User: The target is an AraC effector-binding domain-containing protein from Vagococcus.

Target sequence: MIIEKIQNQPFYYLRRVGAFGVENYQLMAKLKEIVENQNIMDSQTVIYGIPQVKETIDKAIYDVGFITNKQVESEELQQGELLAGDYAIIETSHTEKAVAELWQKLTTAVFYEEQGIHYDESRFIMERYRKELVENGRCEFCVPVK

Starting antibody Fv, numbered sequentially along each chain: VH: EVQLQQSGPVLVKPGASVKISCKASGYTFTKEYAHWVRQSNGKSLEWIGRILPRDDRTSYKHNFKDKASLTVDKSSSTAYMELHSLTSEDSAVYYCAREQLDYWGQGTTLTVSS VL: QAVVTQESALTTSPGETVTLTCRSSTGAVAGGPYLNWVQEKPDHLFTGLIAGTDDLNPGVPARFSGSLIGDKAALTITGAQTEDEAIYFCALLFLRFYVFGGGTKLTVL

Nothing here is measured; all structures and effects on binding are computed.

Is predicted binding diminished in the light L93M/R96E mutant?

Advisor: Yes, diminished, so the starting design stays. In light CDR3, M93 keeps leucine's contact with target T107 and adds Q104, but E96 loses arginine's hydrogen bond to the target V53 backbone. Glutamate cannot donate that bond, which may explain the decline.

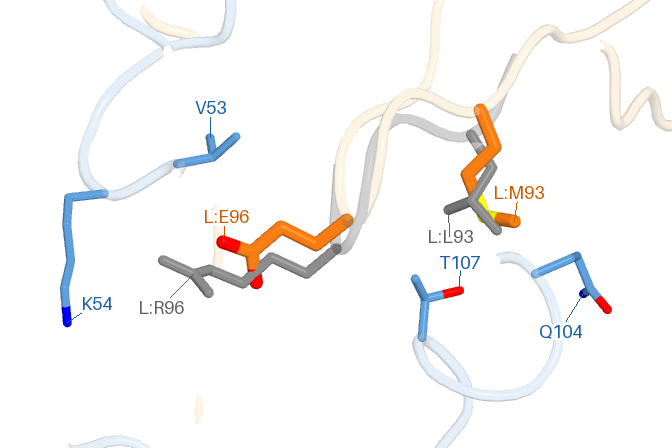
Light L93M/R96E near target V53, Q104 and T107, with old side chains gray, new ones orange and target residues blue. Throughout, dashed lines are the polar contacts of just the one model drawn; a bond that most other predictions lack is treated as absent in the text.

User: Predict the consequence of light A51L/L93W for target engagement.

Advisor: Probably much weaker engagement, with no reliable binding arrangement. Light L93 rests against target T107, where tryptophan may be too bulky. Light A51 makes no consistent target contact, but enlarging it could disturb the framework.

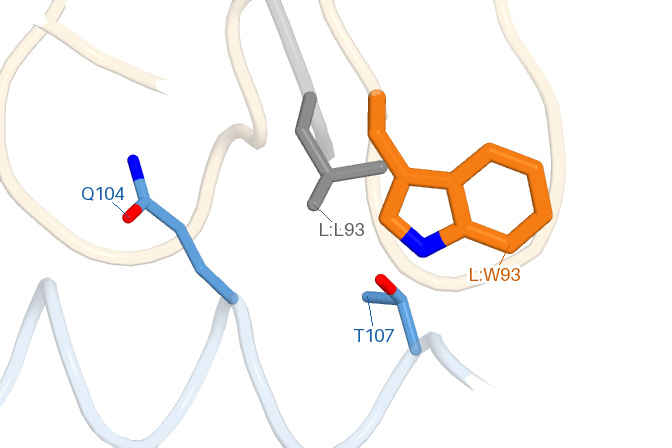
Light L93W beside target Q104 and T107.

User: Could heavy R57F/light G31P/Y34F boost binding?

Advisor: Yes, a boost is predicted, making this the best design so far. In light CDR1, G31 only grazes target W103, whereas P31 nestles against F20, P51 and W103. Light F34 gives up a hydrogen bond to target Q104 but gains A100, W103 and T107. Both suit a largely hydrophobic patch. In heavy CDR2, F57 loses a salt bridge to target E121 but removes a positive charge near K146, which now pairs with heavy D55. No mutation can be credited alone.

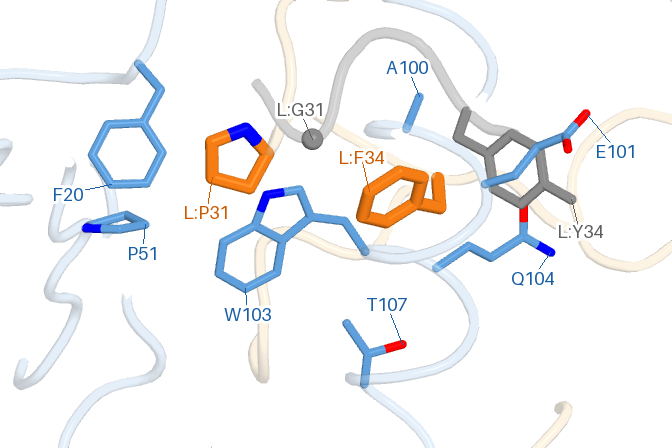
Light G31P/Y34F among target F20, P51, W103, Q104 and T107.

User: Does heavy Y33G/R54F/light V29L weaken or strengthen the modelled grip?

Advisor: It weakens it greatly, leaving no dependable pose. Glycine removes heavy Y33's packing on target T108 and A109 and its hydrogen bond to E121. Phenylalanine cannot replace heavy R54's salt bridge to target E113. Either loss could outweigh the milder light V29L beside target G21 and Y25.

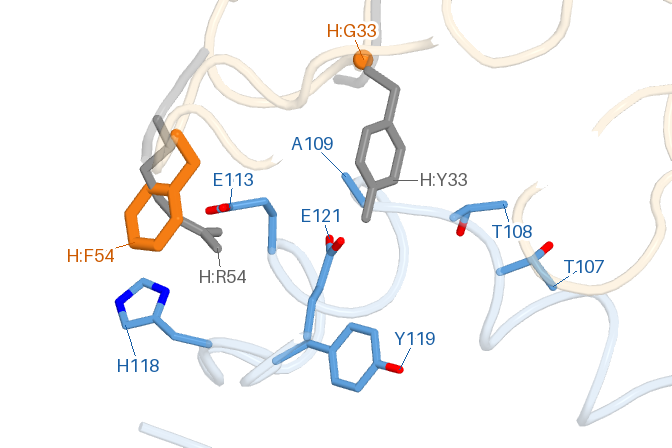
Heavy Y33G/R54F laid onto the earlier design's pose, near target T108, A109, E113 and E121.

User: Is heavy L52F/light F97Y expected to increase affinity?

Advisor: No; a large decrease is expected, and the complex becomes uncertain. Heavy L52 touches target A109, and light F97 lies along target V53, K54 and E55. Both replacements are larger, so crowding is plausible.

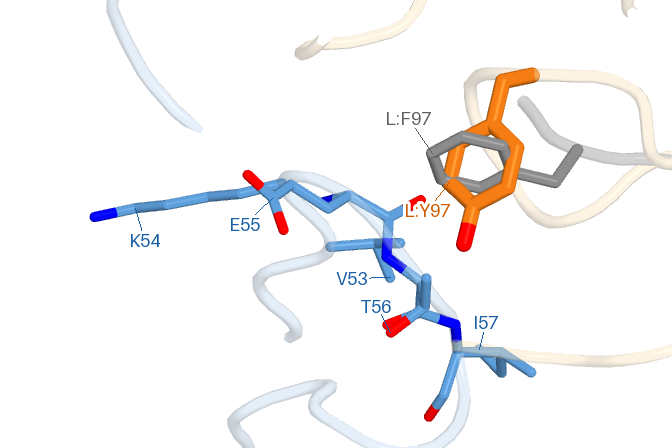
Light F97Y along target V53 to I57.

User: Tell me plainly whether heavy F57Y/light P31Y/F34Y helps or harms predicted binding.

Advisor: Harms. Light Y31 keeps proline's partners and adds a hydrogen bond to target Y62, but light Y34 loses target W103 and T107. Heavy Y57 still touches target E121, while heavy D55's salt bridge to K146 disappears. The losses apparently outweigh the gains.

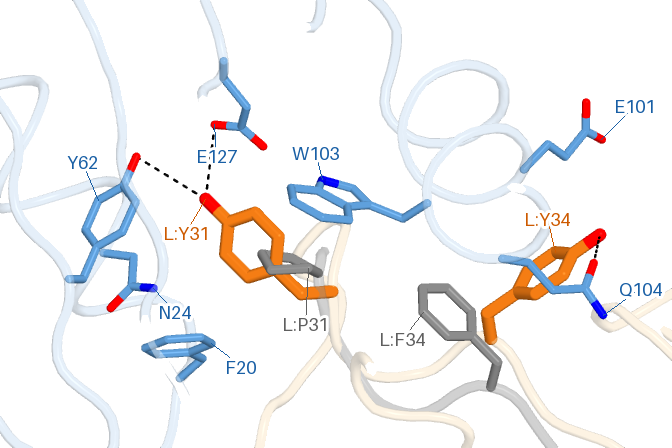
Light P31Y/F34Y near target F20, Y62, W103 and Q104.

User: Is predicted binding diminished with heavy E99M/light A30V/P31E?

Advisor: Yes, severely, and no convincing pose emerges. In heavy CDR3, E99 accepts hydrogen bonds from the backbone of target A109 and V110, which methionine cannot match. Light E31 would also bring a charge against target F20, P51 and W103. Light A30 has little contact to lose.

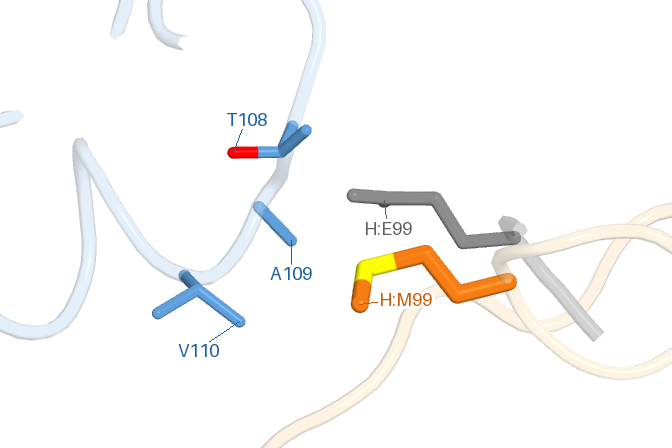
Heavy E99M beside target T108, A109 and V110.

User: Predict the consequence of heavy F57R/light F97K.

Advisor: Probably far weaker engagement, without a settled pose. Light K97 replaces a ring with a positive charge near target V53 and K54, while heavy R57 restores one near target K146. The starting design holds a pose with that arginine, so the lysine is more suspect.

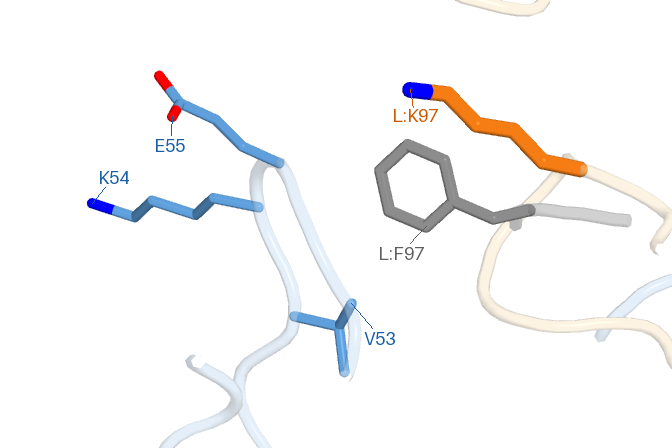
Light F97K beside target V53, K54 and E55.

User: Could heavy K31R/light A30T boost binding?

Advisor: Yes, a large boost is predicted, and this becomes the best design so far. Light A30 only brushes the target, whereas T30 leans on target W103 and hydrogen-bonds to Y25 through its own backbone, perhaps seating the loop better. In heavy CDR1, R31 meets target E113 as lysine does. Their separate contributions are unresolved.

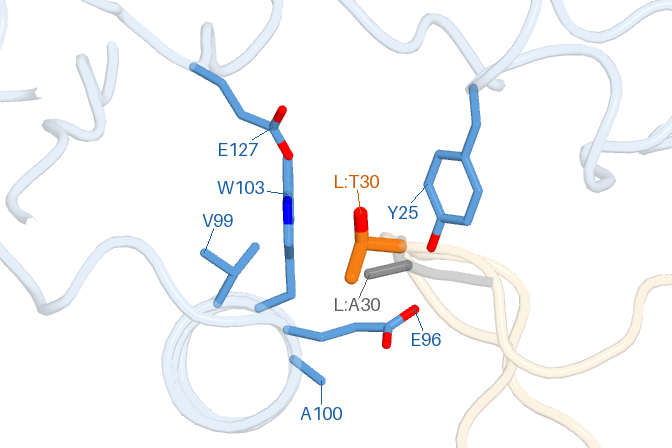
Light A30T near target Y25, V99 and W103.

User: Does heavy E32F/light V29Y/R96M weaken or strengthen the modelled grip?

Advisor: It weakens it sharply. Heavy F32 keeps the contact with target V110. Light Y29 trades target F20 for V22, suggesting the ring sits differently from valine. Light M96 touches target V53 but loses the hydrogen bond that arginine by now makes to the E121 backbone.

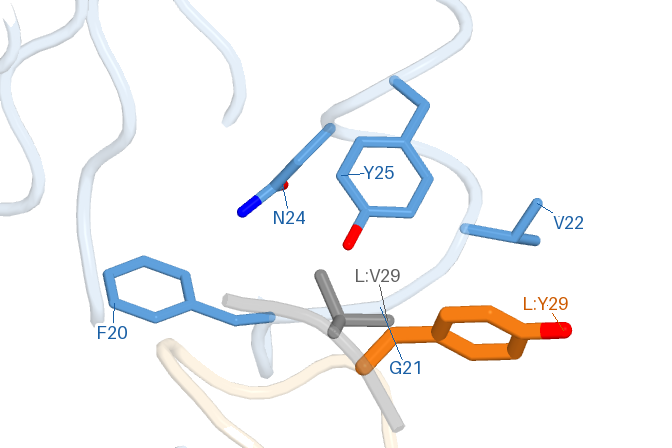
Light V29Y near target F20, G21, V22 and Y25.

User: Is light T30P/L95M expected to increase affinity?

Advisor: No; a steep decrease is expected, with no trustworthy pose. Proline lacks a backbone NH and may reshape the loop where light T30 bonds to target Y25. Flexible methionine may also fit target V53 and W103 less well than light L95.

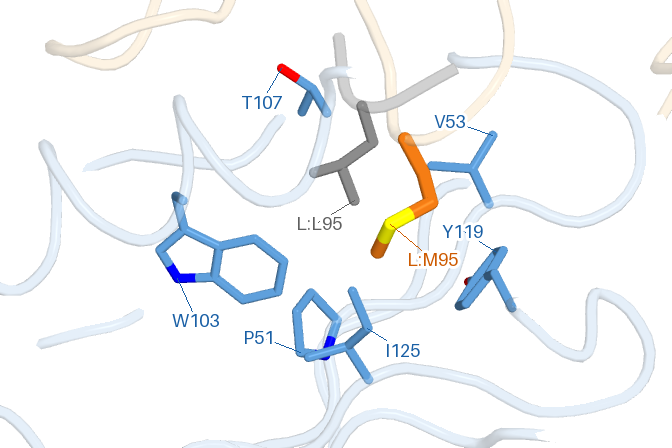
Light L95M near target P51, V53 and W103.

User: Does heavy E32Y/F57T/light T30A help or harm predicted binding?

Advisor: Neither, really, so none is kept. Heavy Y32 and T57 retain target V110 and E121, respectively. Light A30 loses the bond to target Y25, while light R96 gains a salt bridge to E121. Either the changes offset one another or light T30 matters less than its contacts suggest.

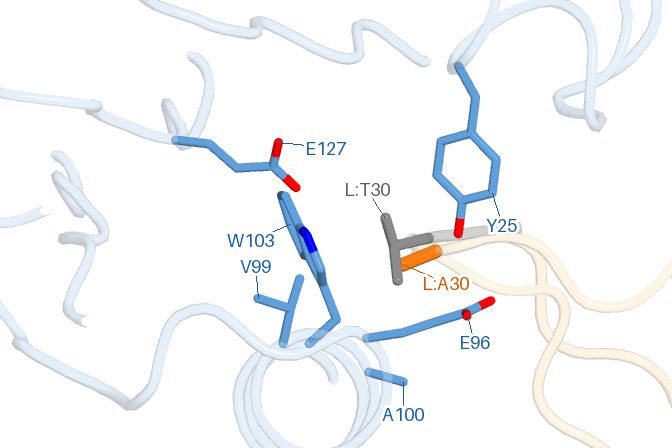
Light T30A near target Y25, V99 and W103.

User: Is predicted binding diminished with heavy D55Y/light V29D?

Advisor: Yes, drastically, and the antibody finds no clear placement. Tyrosine removes heavy D55's salt bridge to target K146. Aspartate puts a charge where light V29 meets target F20, G21 and Y25, probably a poor match for those rings.

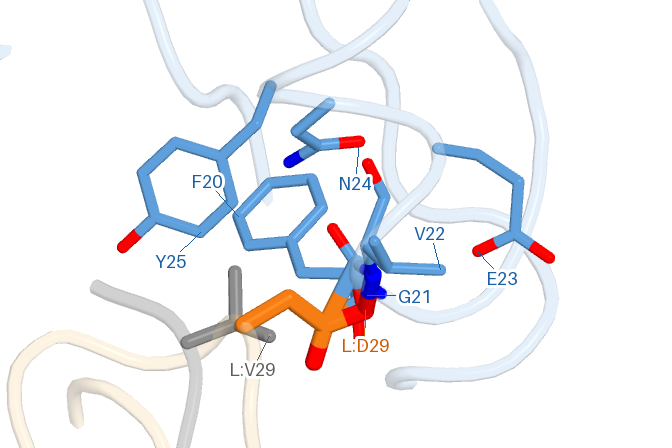
Light V29D near target F20, G21 and Y25.

User: Predict the consequence of light P31A/F97V.

Advisor: Probably much weaker engagement. Light A31 no longer holds target F20, P51 or W103. Light V97 keeps target E55 and I57 but loses V53 and T56. Both side chains seem too small for their sites.

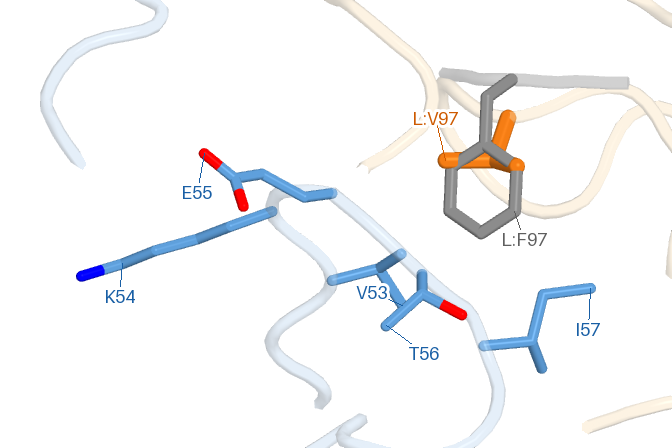
Light F97V along target V53 to I57.

User: Could heavy E32Y/light R96K/F97L boost binding?

Advisor: Yes, a boost is predicted, and it is now the best design so far. Heavy Y32 offers target V110 a ring instead of a charge. Light K96 exchanges the bond to target E121's backbone for contact with K54. Light L97 loses target E55 but keeps V53, T56 and I57, suggesting that leucine has enough reach. The contacts do not single out a cause.

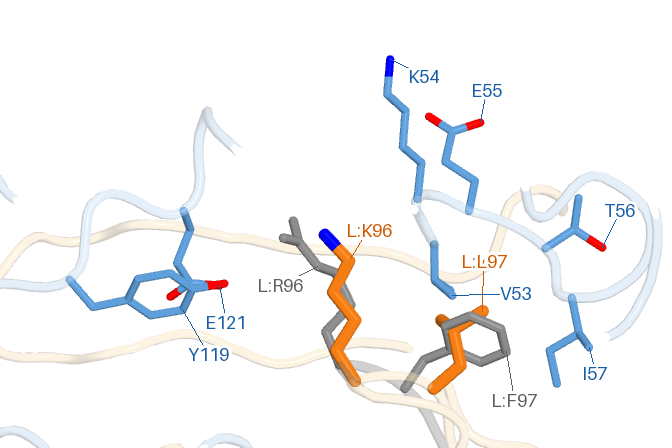
Light R96K/F97L near target V53 to I57 and E121.

User: Does light T30M/L95I/K96E weaken or strengthen the modelled grip?

Advisor: It weakens it greatly. Light M30 touches target Y25 without the hydrogen bond, I95 swaps target W103 for P51, and E96 scarcely reaches the target. Heavy Y33 also loses target T108 and E121, hinting that the whole antibody shifts.

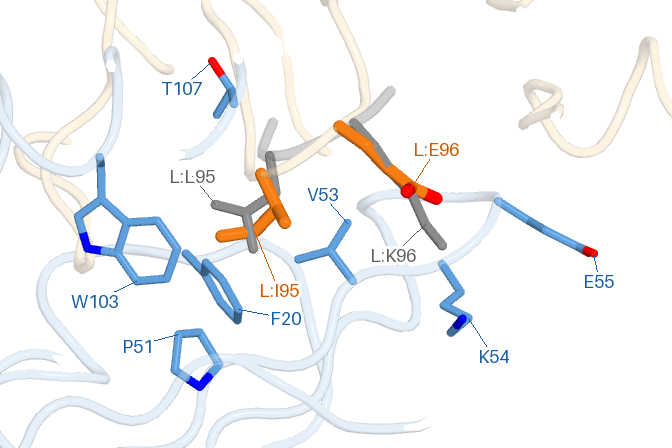
Light L95I/K96E near target P51, V53, K54 and W103.

User: Which design is best overall, and what does this target want?

Advisor: The best carries heavy K31R/E32Y/R57F and light A30T/G31P/Y34F/R96K/F97L, and is predicted to bind far better than the start.

Final sequence: VH: EVQLQQSGPVLVKPGASVKISCKASGYTFTRYYAHWVRQSNGKSLEWIGRILPRDDFTSYKHNFKDKASLTVDKSSSTAYMELHSLTSEDSAVYYCAREQLDYWGQGTTLTVSS VL: QAVVTQESALTTSPGETVTLTCRSSTGAVTPGPFLNWVQEKPDHLFTGLIAGTDDLNPGVPARFSGSLIGDKAALTITGAQTEDEAIYFCALLFLKLYVFGGGTKLTVL

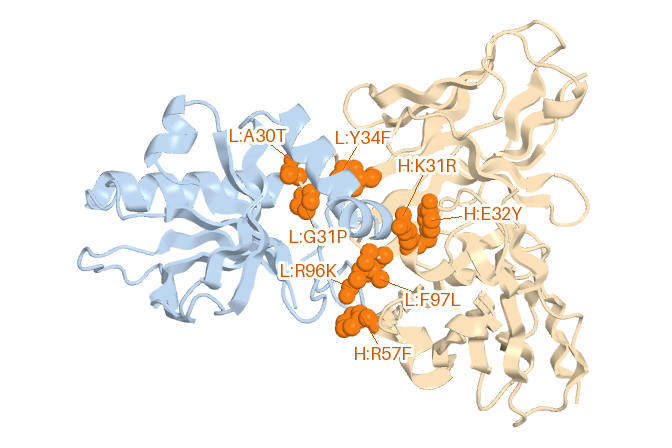
The final complex, with the target pale blue, the binder pale orange and side chains that differ from the start as orange spheres.

The predictions favor closely fitting hydrophobic groups on the light chain: V29, P31, F34 and L95 around target F20, Y25, P51 and W103, L93 on T107, and L97 along V53, T56 and I57. They lean toward threonine at light 30 and a positive side chain at light 96.

On the heavy chain, they favor polar partners: E99 for the target A109 and V110 backbone, Y33 and R50 for E121, R54 for E113, and D55 for K146. Heavy R31, Y32 and F57 add packing on target E113, V110 and E121, respectively.

They disfavor removing those polar partners, placing charges at light 29, 31 or 97, using glutamate at light 96, shrinking light P31, or putting large rings at light 29 or 93. Every mutant combines changes, so these single-position preferences remain inferences.